Nanobody substitutions against a putative bacterial pterin-4-alpha-carbinolamine dehydratase

Target, a putative pterin-4-alpha-carbinolamine dehydratase: MQLTEEQINELLRGHPDWARNGDGIERTFEFGSFVAAFGFMSSVALISENLFHHPEWRNVYGTVQIRITDHDAGGISTNDLAWIERVDALL

Starting nanobody, numbered sequentially along the chain: QVQLVESGGGLVRTGGSLRLSCAASGSTSDIKVMKWYRQAPGLQREWIATIYRSGRVKYASSVEGRFTGSRENEETVYLYLNNLEPEDTAVYYCEVFDLRTLEYYWGQGTQVTVSS

Predicted starting complex, target first:
Amino acid sequence: MQLTEEQINELLRGHPDWARNGDGIERTFEFGSFVAAFGFMSSVALISENLFHHPEWRNVYGTVQIRITDHDAGGISTNDLAWIERVDALL
Amino acid sequence: QVQLVESGGGLVRTGGSLRLSCAASGSTSDIKVMKWYRQAPGLQREWIATIYRSGRVKYASSVEGRFTGSRENEETVYLYLNNLEPEDTAVYYCEVFDLRTLEYYWGQGTQVTVSS
Repeated sequence: MQLTEEQINELLRGHPDWARNGDGIERTFEFGSFVAAFGFMSSVALISENLFHHPEWRNVYGTVQIRITDHDAGGISTNDLAWIERVDALL
Repeated sequence: QVQLVESGGGLVRTGGSLRLSCAASGSTSDIKVMKWYRQAPGLQREWIATIYRSGRVKYASSVEGRFTGSRENEETVYLYLNNLEPEDTAVYYCEVFDLRTLEYYWGQGTQVTVSS
């Protein structure tokens, strides 16, 4: 279910490391090694498959850039919120 | 379901300190991230800190350097409020997202009042 602008603003206030960019929400993660970054990505992959909600992402060494959006809802949705909460729980 | 109880609030002078606590009970096995918010009268609720499972803490810029969060265990977190100012007067809430139910739970809050 697509979030309203007010709901998106409240989501961002409670998740300060995530930032809105257009119809998606993004975060960059920095790890001290490729192994740490890949381990994190592997955990995110499991979360994504469990929720059947998958990010756009890229990884260079210890850096992981992630973008999540709900293409079916046409923007930021409750699916994105659930995904972000599960990913933040890894930290 | 999860119940949250905040405590430790009170009346304190400007420059004073308080320690707040939040204790979770009930079905707590899926609680990983615990957050602190506050709400002053007539204002929107303000996020102030996130305490991760690891014990790492992220702070809002408005309180960074003055407030310190810590985690005792999976169910209990603290928020140390130092160098308090009248602008810190608010009801302080803790919040969890239950990963199993995908629901947010809030405590009833604890009142912090900072006098001049």

All structures and binding outcomes here were computed, and none was checked by experiment.

The R53K/Y104F mutant was predicted to be a weaker binder than the running best, at this point the starting design. In CDR2, R53 had only grazed the target's A89 and L91, whereas Y104 in CDR3 had packed against the target's L81 and E85 and hydrogen-bonded to E85. The mutant could not be placed reliably on the target. Loss of the tyrosine hydroxyl was a plausible cause, but the pair could not separate the two substitutions.

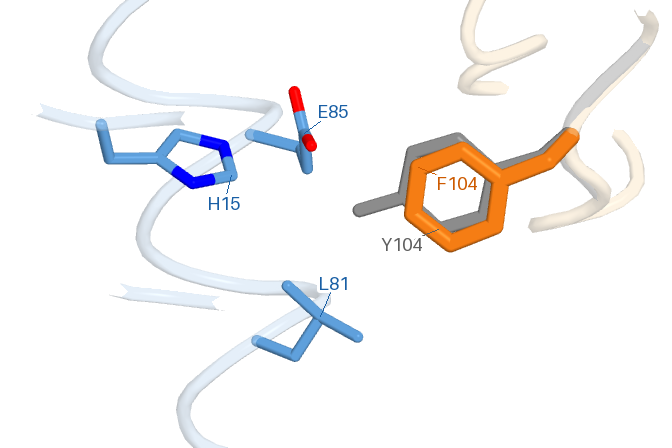
Y104F laid onto the earlier design's pose, with the old side chain gray, the new one orange and target residues H15, L81 and E85 blue. Here and below, any dashes link polar atoms that lie close in one sampled model; the discussion ignores those that don't recur across predictions.

Y104F alone probably impaired binding. It too left the nanobody without a dependable pose, so R53K was not needed for that effect. Phenylalanine keeps the ring but has nothing to donate to a carboxylate, which suggested that the hydrogen bond to the target's E85 helped anchor CDR3.

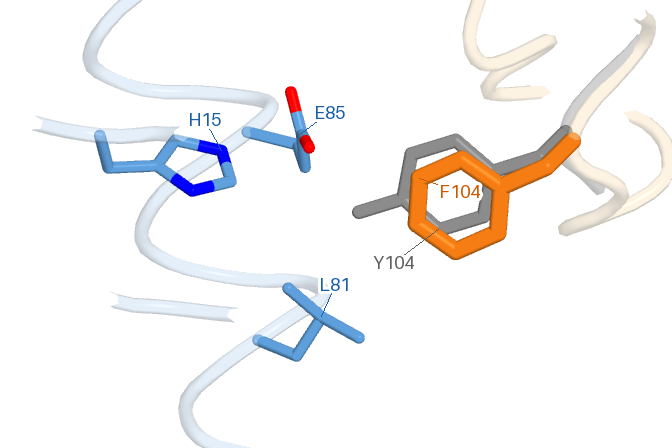
Y104F laid onto the earlier design's pose, with target residues H15, L81 and E85.

The next entry was K32W, and the predicted verdict was an impaired binder. K32 in CDR1 had rested against the target's A89, and with tryptophan no clear binding mode emerged. A rigid double ring may have fitted poorly where a slender, flexible lysine had lain along the helix.

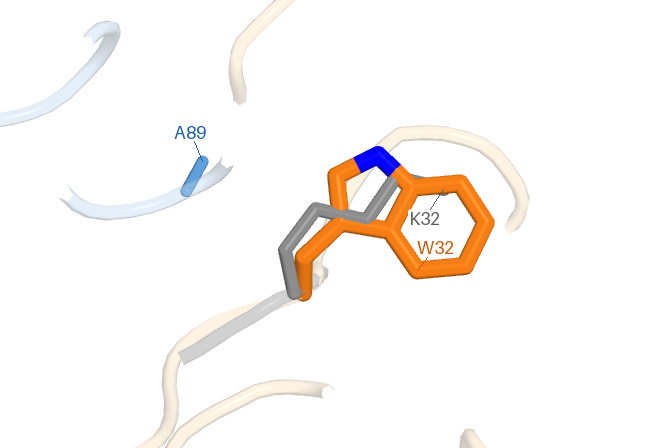
K32W with target residue A89.

L99I was evaluated and was predicted to bind more weakly than the running best. L99 in CDR3 had touched the target's E85, R86 and A89, and the isoleucine mutant's placement was uncertain. The two side chains are alike in size and hydrophobicity, so branching next to the backbone may have disturbed the fit or the loop's shape.

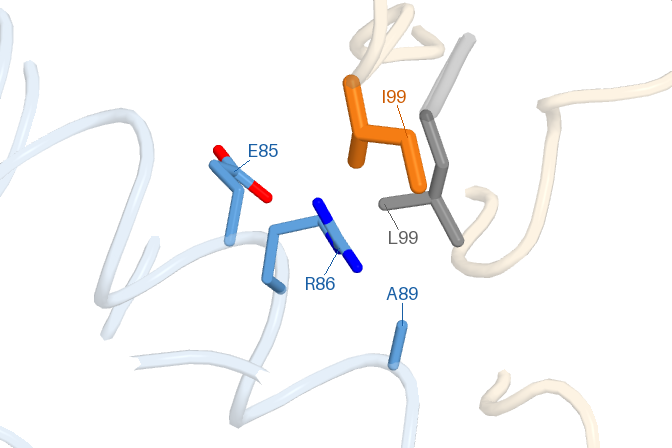
L99I with target residues E85, R86 and A89.

The F97V mutant looked like a far better binder than the running best in the model. Valine at this CDR3 position packed against the target's E85, as phenylalanine had, and the gains came elsewhere. The binder's Y52 reached the target's D88, the L99 backbone hydrogen-bonded to the target's R86, and the binder's L102 met the target's L81. The smaller side chain may have let the surrounding loops settle against the helix. F97V was carried forward.

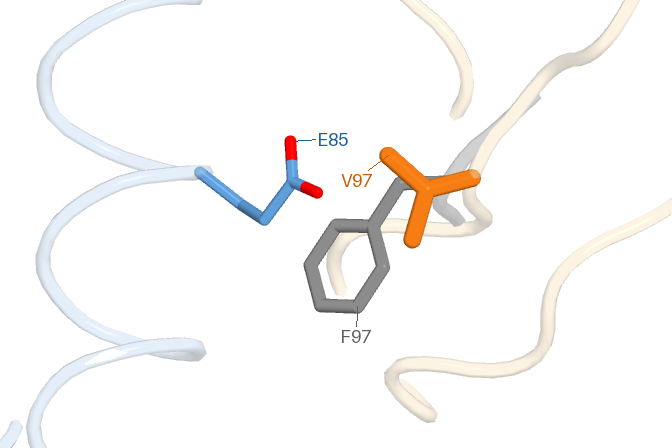
F97V with target residue E85.

With V97Y, the nanobody was expected to bind the target less strongly. Tyrosine still lay against the target's E85, but the binder's L99 lost both its packing on E85 and its backbone hydrogen bond to R86, and L102 left the target's L81. Restoring a ring thus undid two of the contacts gained with valine, consistent with bulk here displacing the rest of CDR3. Valine stayed.

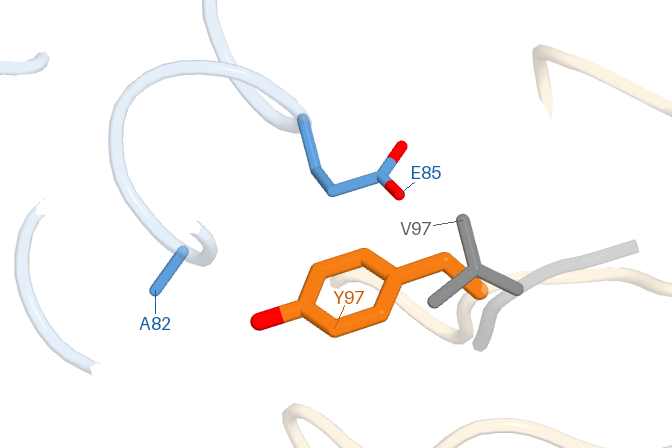
V97Y with target residues A82 and E85.

The R53W/V97Y mutant was a stronger predicted binder than the running best. Where R53 had made only glancing contacts, W53 formed a backbone-to-backbone hydrogen bond with L91, the last residue of the target sequence. The binder's V33 also gained packing on the target's D88. Y97 remained against E85, L99 lost the same two contacts as before, and the binder's S54 gave up a hydrogen bond to the L91 backbone. Since V97Y alone had been unfavorable, the gain pointed to R53W. Its new bond used main-chain atoms, so tryptophan may have acted by repositioning CDR2. Both substitutions were carried forward.

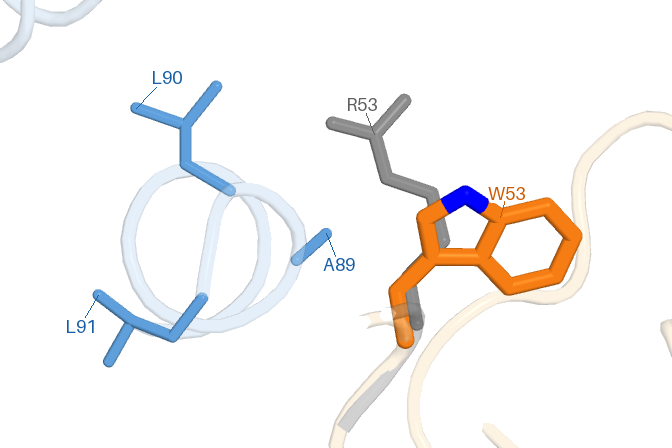
R53W with target residues A89, L90 and L91.

K32L probably impaired binding severely. The lysine had still been lying against the target's A89, and the leucine mutant found no reliable pose. As with tryptophan, a more hydrophobic side chain was no help beside this alanine. Lysine's charge or flexibility may have mattered, though its single packing contact did not explain so large a loss.

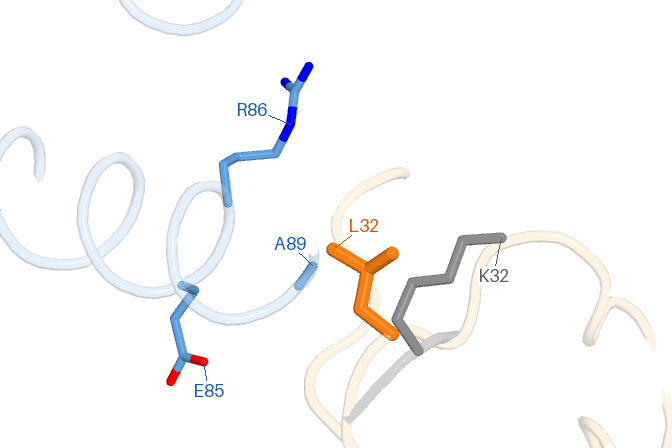
K32L laid onto the earlier design's pose, with target residues E85, R86 and A89.

For L102E, the computed verdict was an improved binder. In the running best, L102 in CDR3 had no consistent contact with the target, and glutamate only brushed the target's L51. However, the binder's L99 regained its backbone hydrogen bond to the target's R86. Replacing an idle hydrophobic side chain with a charged one may have favored a better loop conformation. L102E joined the running best.

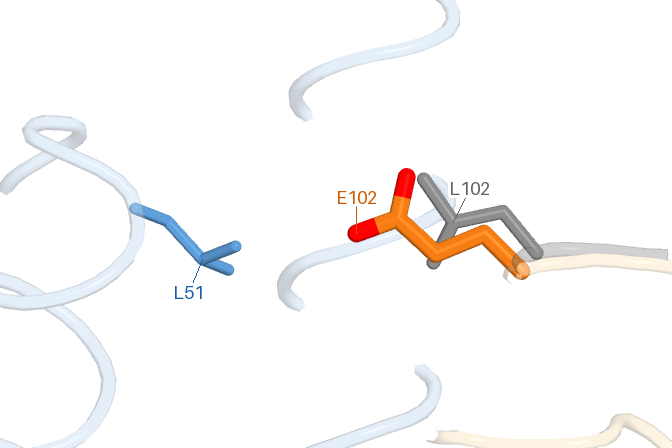
L102E with target residue L51.

S54R/L99K was evaluated next and bound more weakly than the running best in the prediction. In CDR2, R54 kept the main-chain hydrogen bond that S54 was now making with the target's L91, packed against that residue and added a hydrogen bond to the backbone of the target's L90. K99 still touched the target's R86, but lost the backbone hydrogen bond to it and the packing on A89, and brought a positive charge close to that arginine. Repulsion may have outweighed the extra CDR2 contacts, although neither substitution was tested alone.

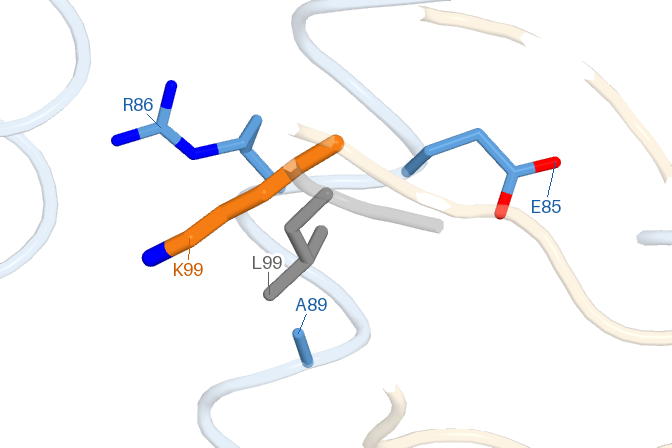
L99K with target residues E85, R86 and A89.

The K35T mutant looked like a far worse binder than the running best in the model. K35 in CDR1 had hydrogen-bonded to the target's H15 and to the backbone of G14, and with threonine the complex was no longer well defined. Threonine can form hydrogen bonds, but it was probably too short to reach these partners, and it lacks lysine's charged amino group.

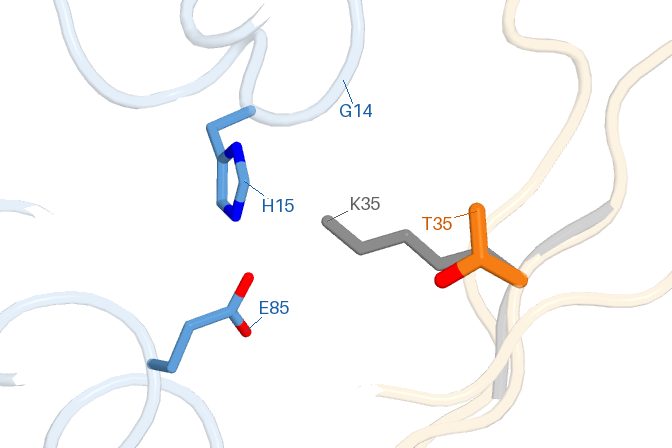
K35T laid onto the earlier design's pose, with target residues G14, H15 and E85.

With L99K/Y104N, the nanobody was expected to bind much less strongly. No trustworthy pose remained. The pair removed the leucine that had covered the target's R86 and A89 and the tyrosine that had engaged its L81 and E85. Lysine risked repelling R86 again, and asparagine lacks tyrosine's ring and reach, but their shares of the loss could not be assigned.

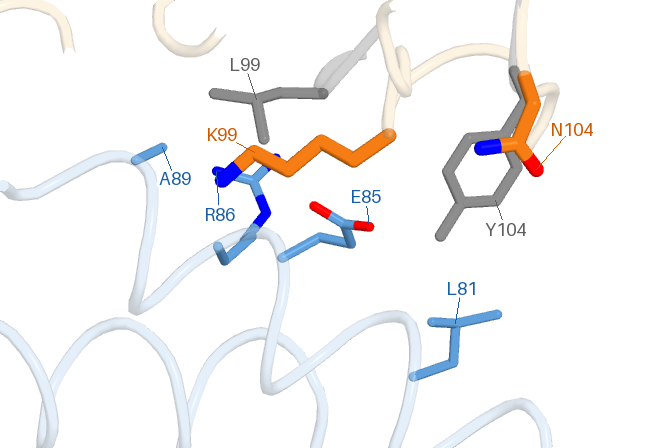
L99K/Y104N laid onto the earlier design's pose, with target residues L81, E85, R86 and A89.

The V33M/Y97F mutant was predicted to be a much weaker binder than the running best. M33 in CDR1 packed against the target's D88 and A89 just as valine had, and F97 kept tyrosine's contact with the target's E85. These unchanged contacts did not account for the drop, and either substitution or both could have caused it.

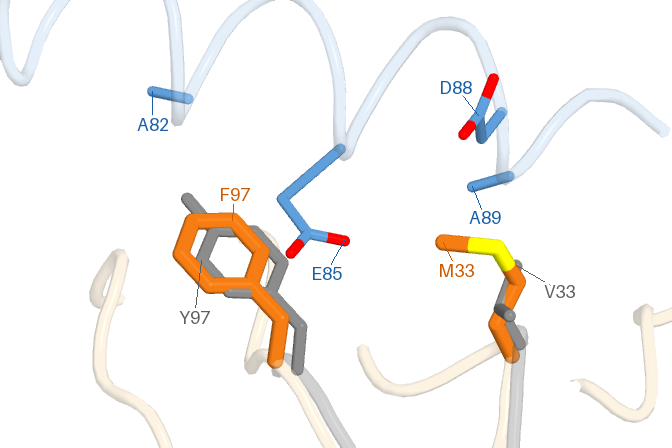
V33M/Y97F with target residues A82, E85, D88 and A89.

S54A/Y97S probably weakened binding greatly. S54 had bonded to the target's L91 through its backbone, Y97 had packed against the target's E85, and the mutant had no settled position on the target. Alanine could in principle keep a main-chain bond, while serine at 97 may have offered too little packing surface, unlike valine. The effects were not separated.

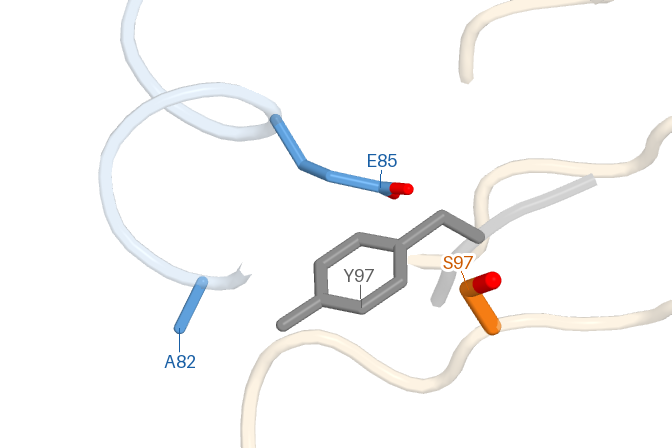
Y97S with target residues A82 and E85.

The entry for Y104W carried a predicted verdict of impaired binder. Tryptophan preserved the packing on the target's L81 and E85 and the hydrogen bond to E85, and unlike phenylalanine it retained a defined pose, supporting the need for a donor here. The binder's E102 gained a salt bridge with the target's R86, but the binder's E95 now lay close to the like-charged target E85. That repulsion, or the larger ring, may have cost more than the salt bridge supplied.

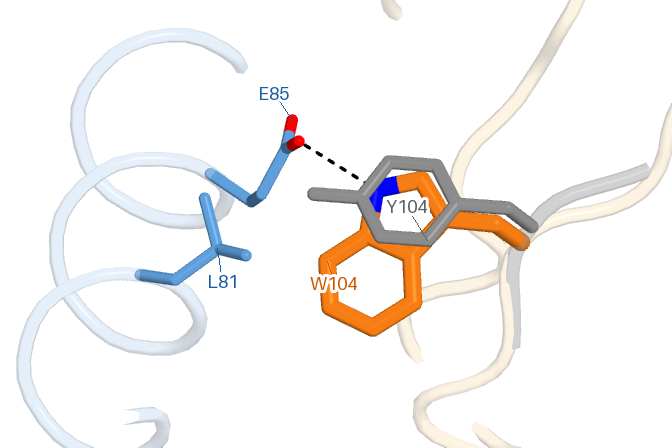
Y104W with target residues L81 and E85.

K32S was evaluated and was computed to bind more weakly than the running best. Serine kept the packing against the target's A89 and added a hydrogen bond to its backbone, so the contacts alone did not explain the decline. Like tryptophan and leucine, it removed a positive charge, which may have suited the nearby acidic residues on the target's helix.

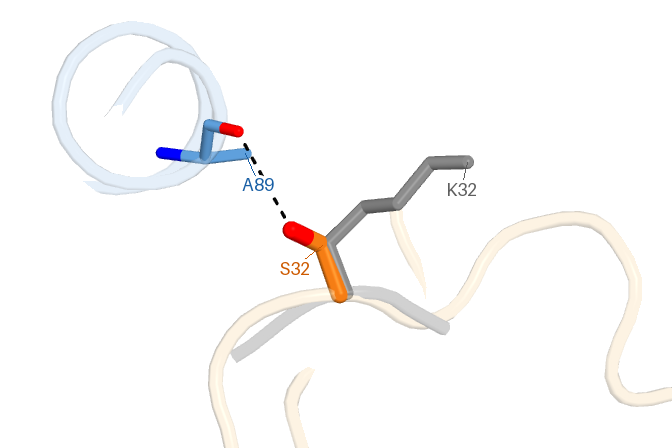
K32S with target residue A89.

The best design overall carried R53W/F97Y/L102E relative to the start. It was predicted to bind far better than the starting nanobody, with a confidently modelled interface.

Final nanobody: QVQLVESGGGLVRTGGSLRLSCAASGSTSDIKVMKWYRQAPGLQREWIATIYWSGRVKYASSVEGRFTGSRENEETVYLYLNNLEPEDTAVYYCEVYDLRTEEYYWGQGTQVTVSS

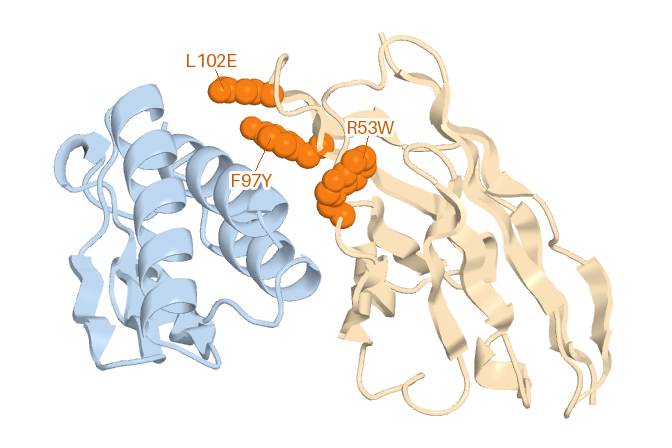
The whole final complex, with the target pale blue, the binder pale orange and the side chains that differ from the start as orange spheres.

The predictions favored a binder that held both the target's L81 to L91 stretch and its E10 to D17 region. On the first, they favored an aromatic hydrogen-bond donor at binder position 104, preferably tyrosine, against the target's L81 and E85. They favored leucine at 99 against R86 and A89, lysine at 32 beside A89, and tryptophan at 53, with the backbones of 53 and 54 bonded to L91. The binder's V33 and Y52 added packing around the target's D88, and glutamate was preferred to leucine at 102. At 97, valine beat both phenylalanine and tyrosine in direct comparisons. Tyrosine was carried in alongside W53, and valine was never tried with that tryptophan.

On the second region, the predictions favored a long donor, lysine, at binder position 35 for the target's G14 and H15. The binder's W47 packed against R13, G14 and P16, and its R45 and K58 formed salt bridges with the target's E10 and D17, respectively, though these three positions were never varied. The results argued against shortening K35, replacing K32, putting isoleucine at 99 or removing the donor at 104, and more tentatively against placing like charges beside the target's E85 or R86.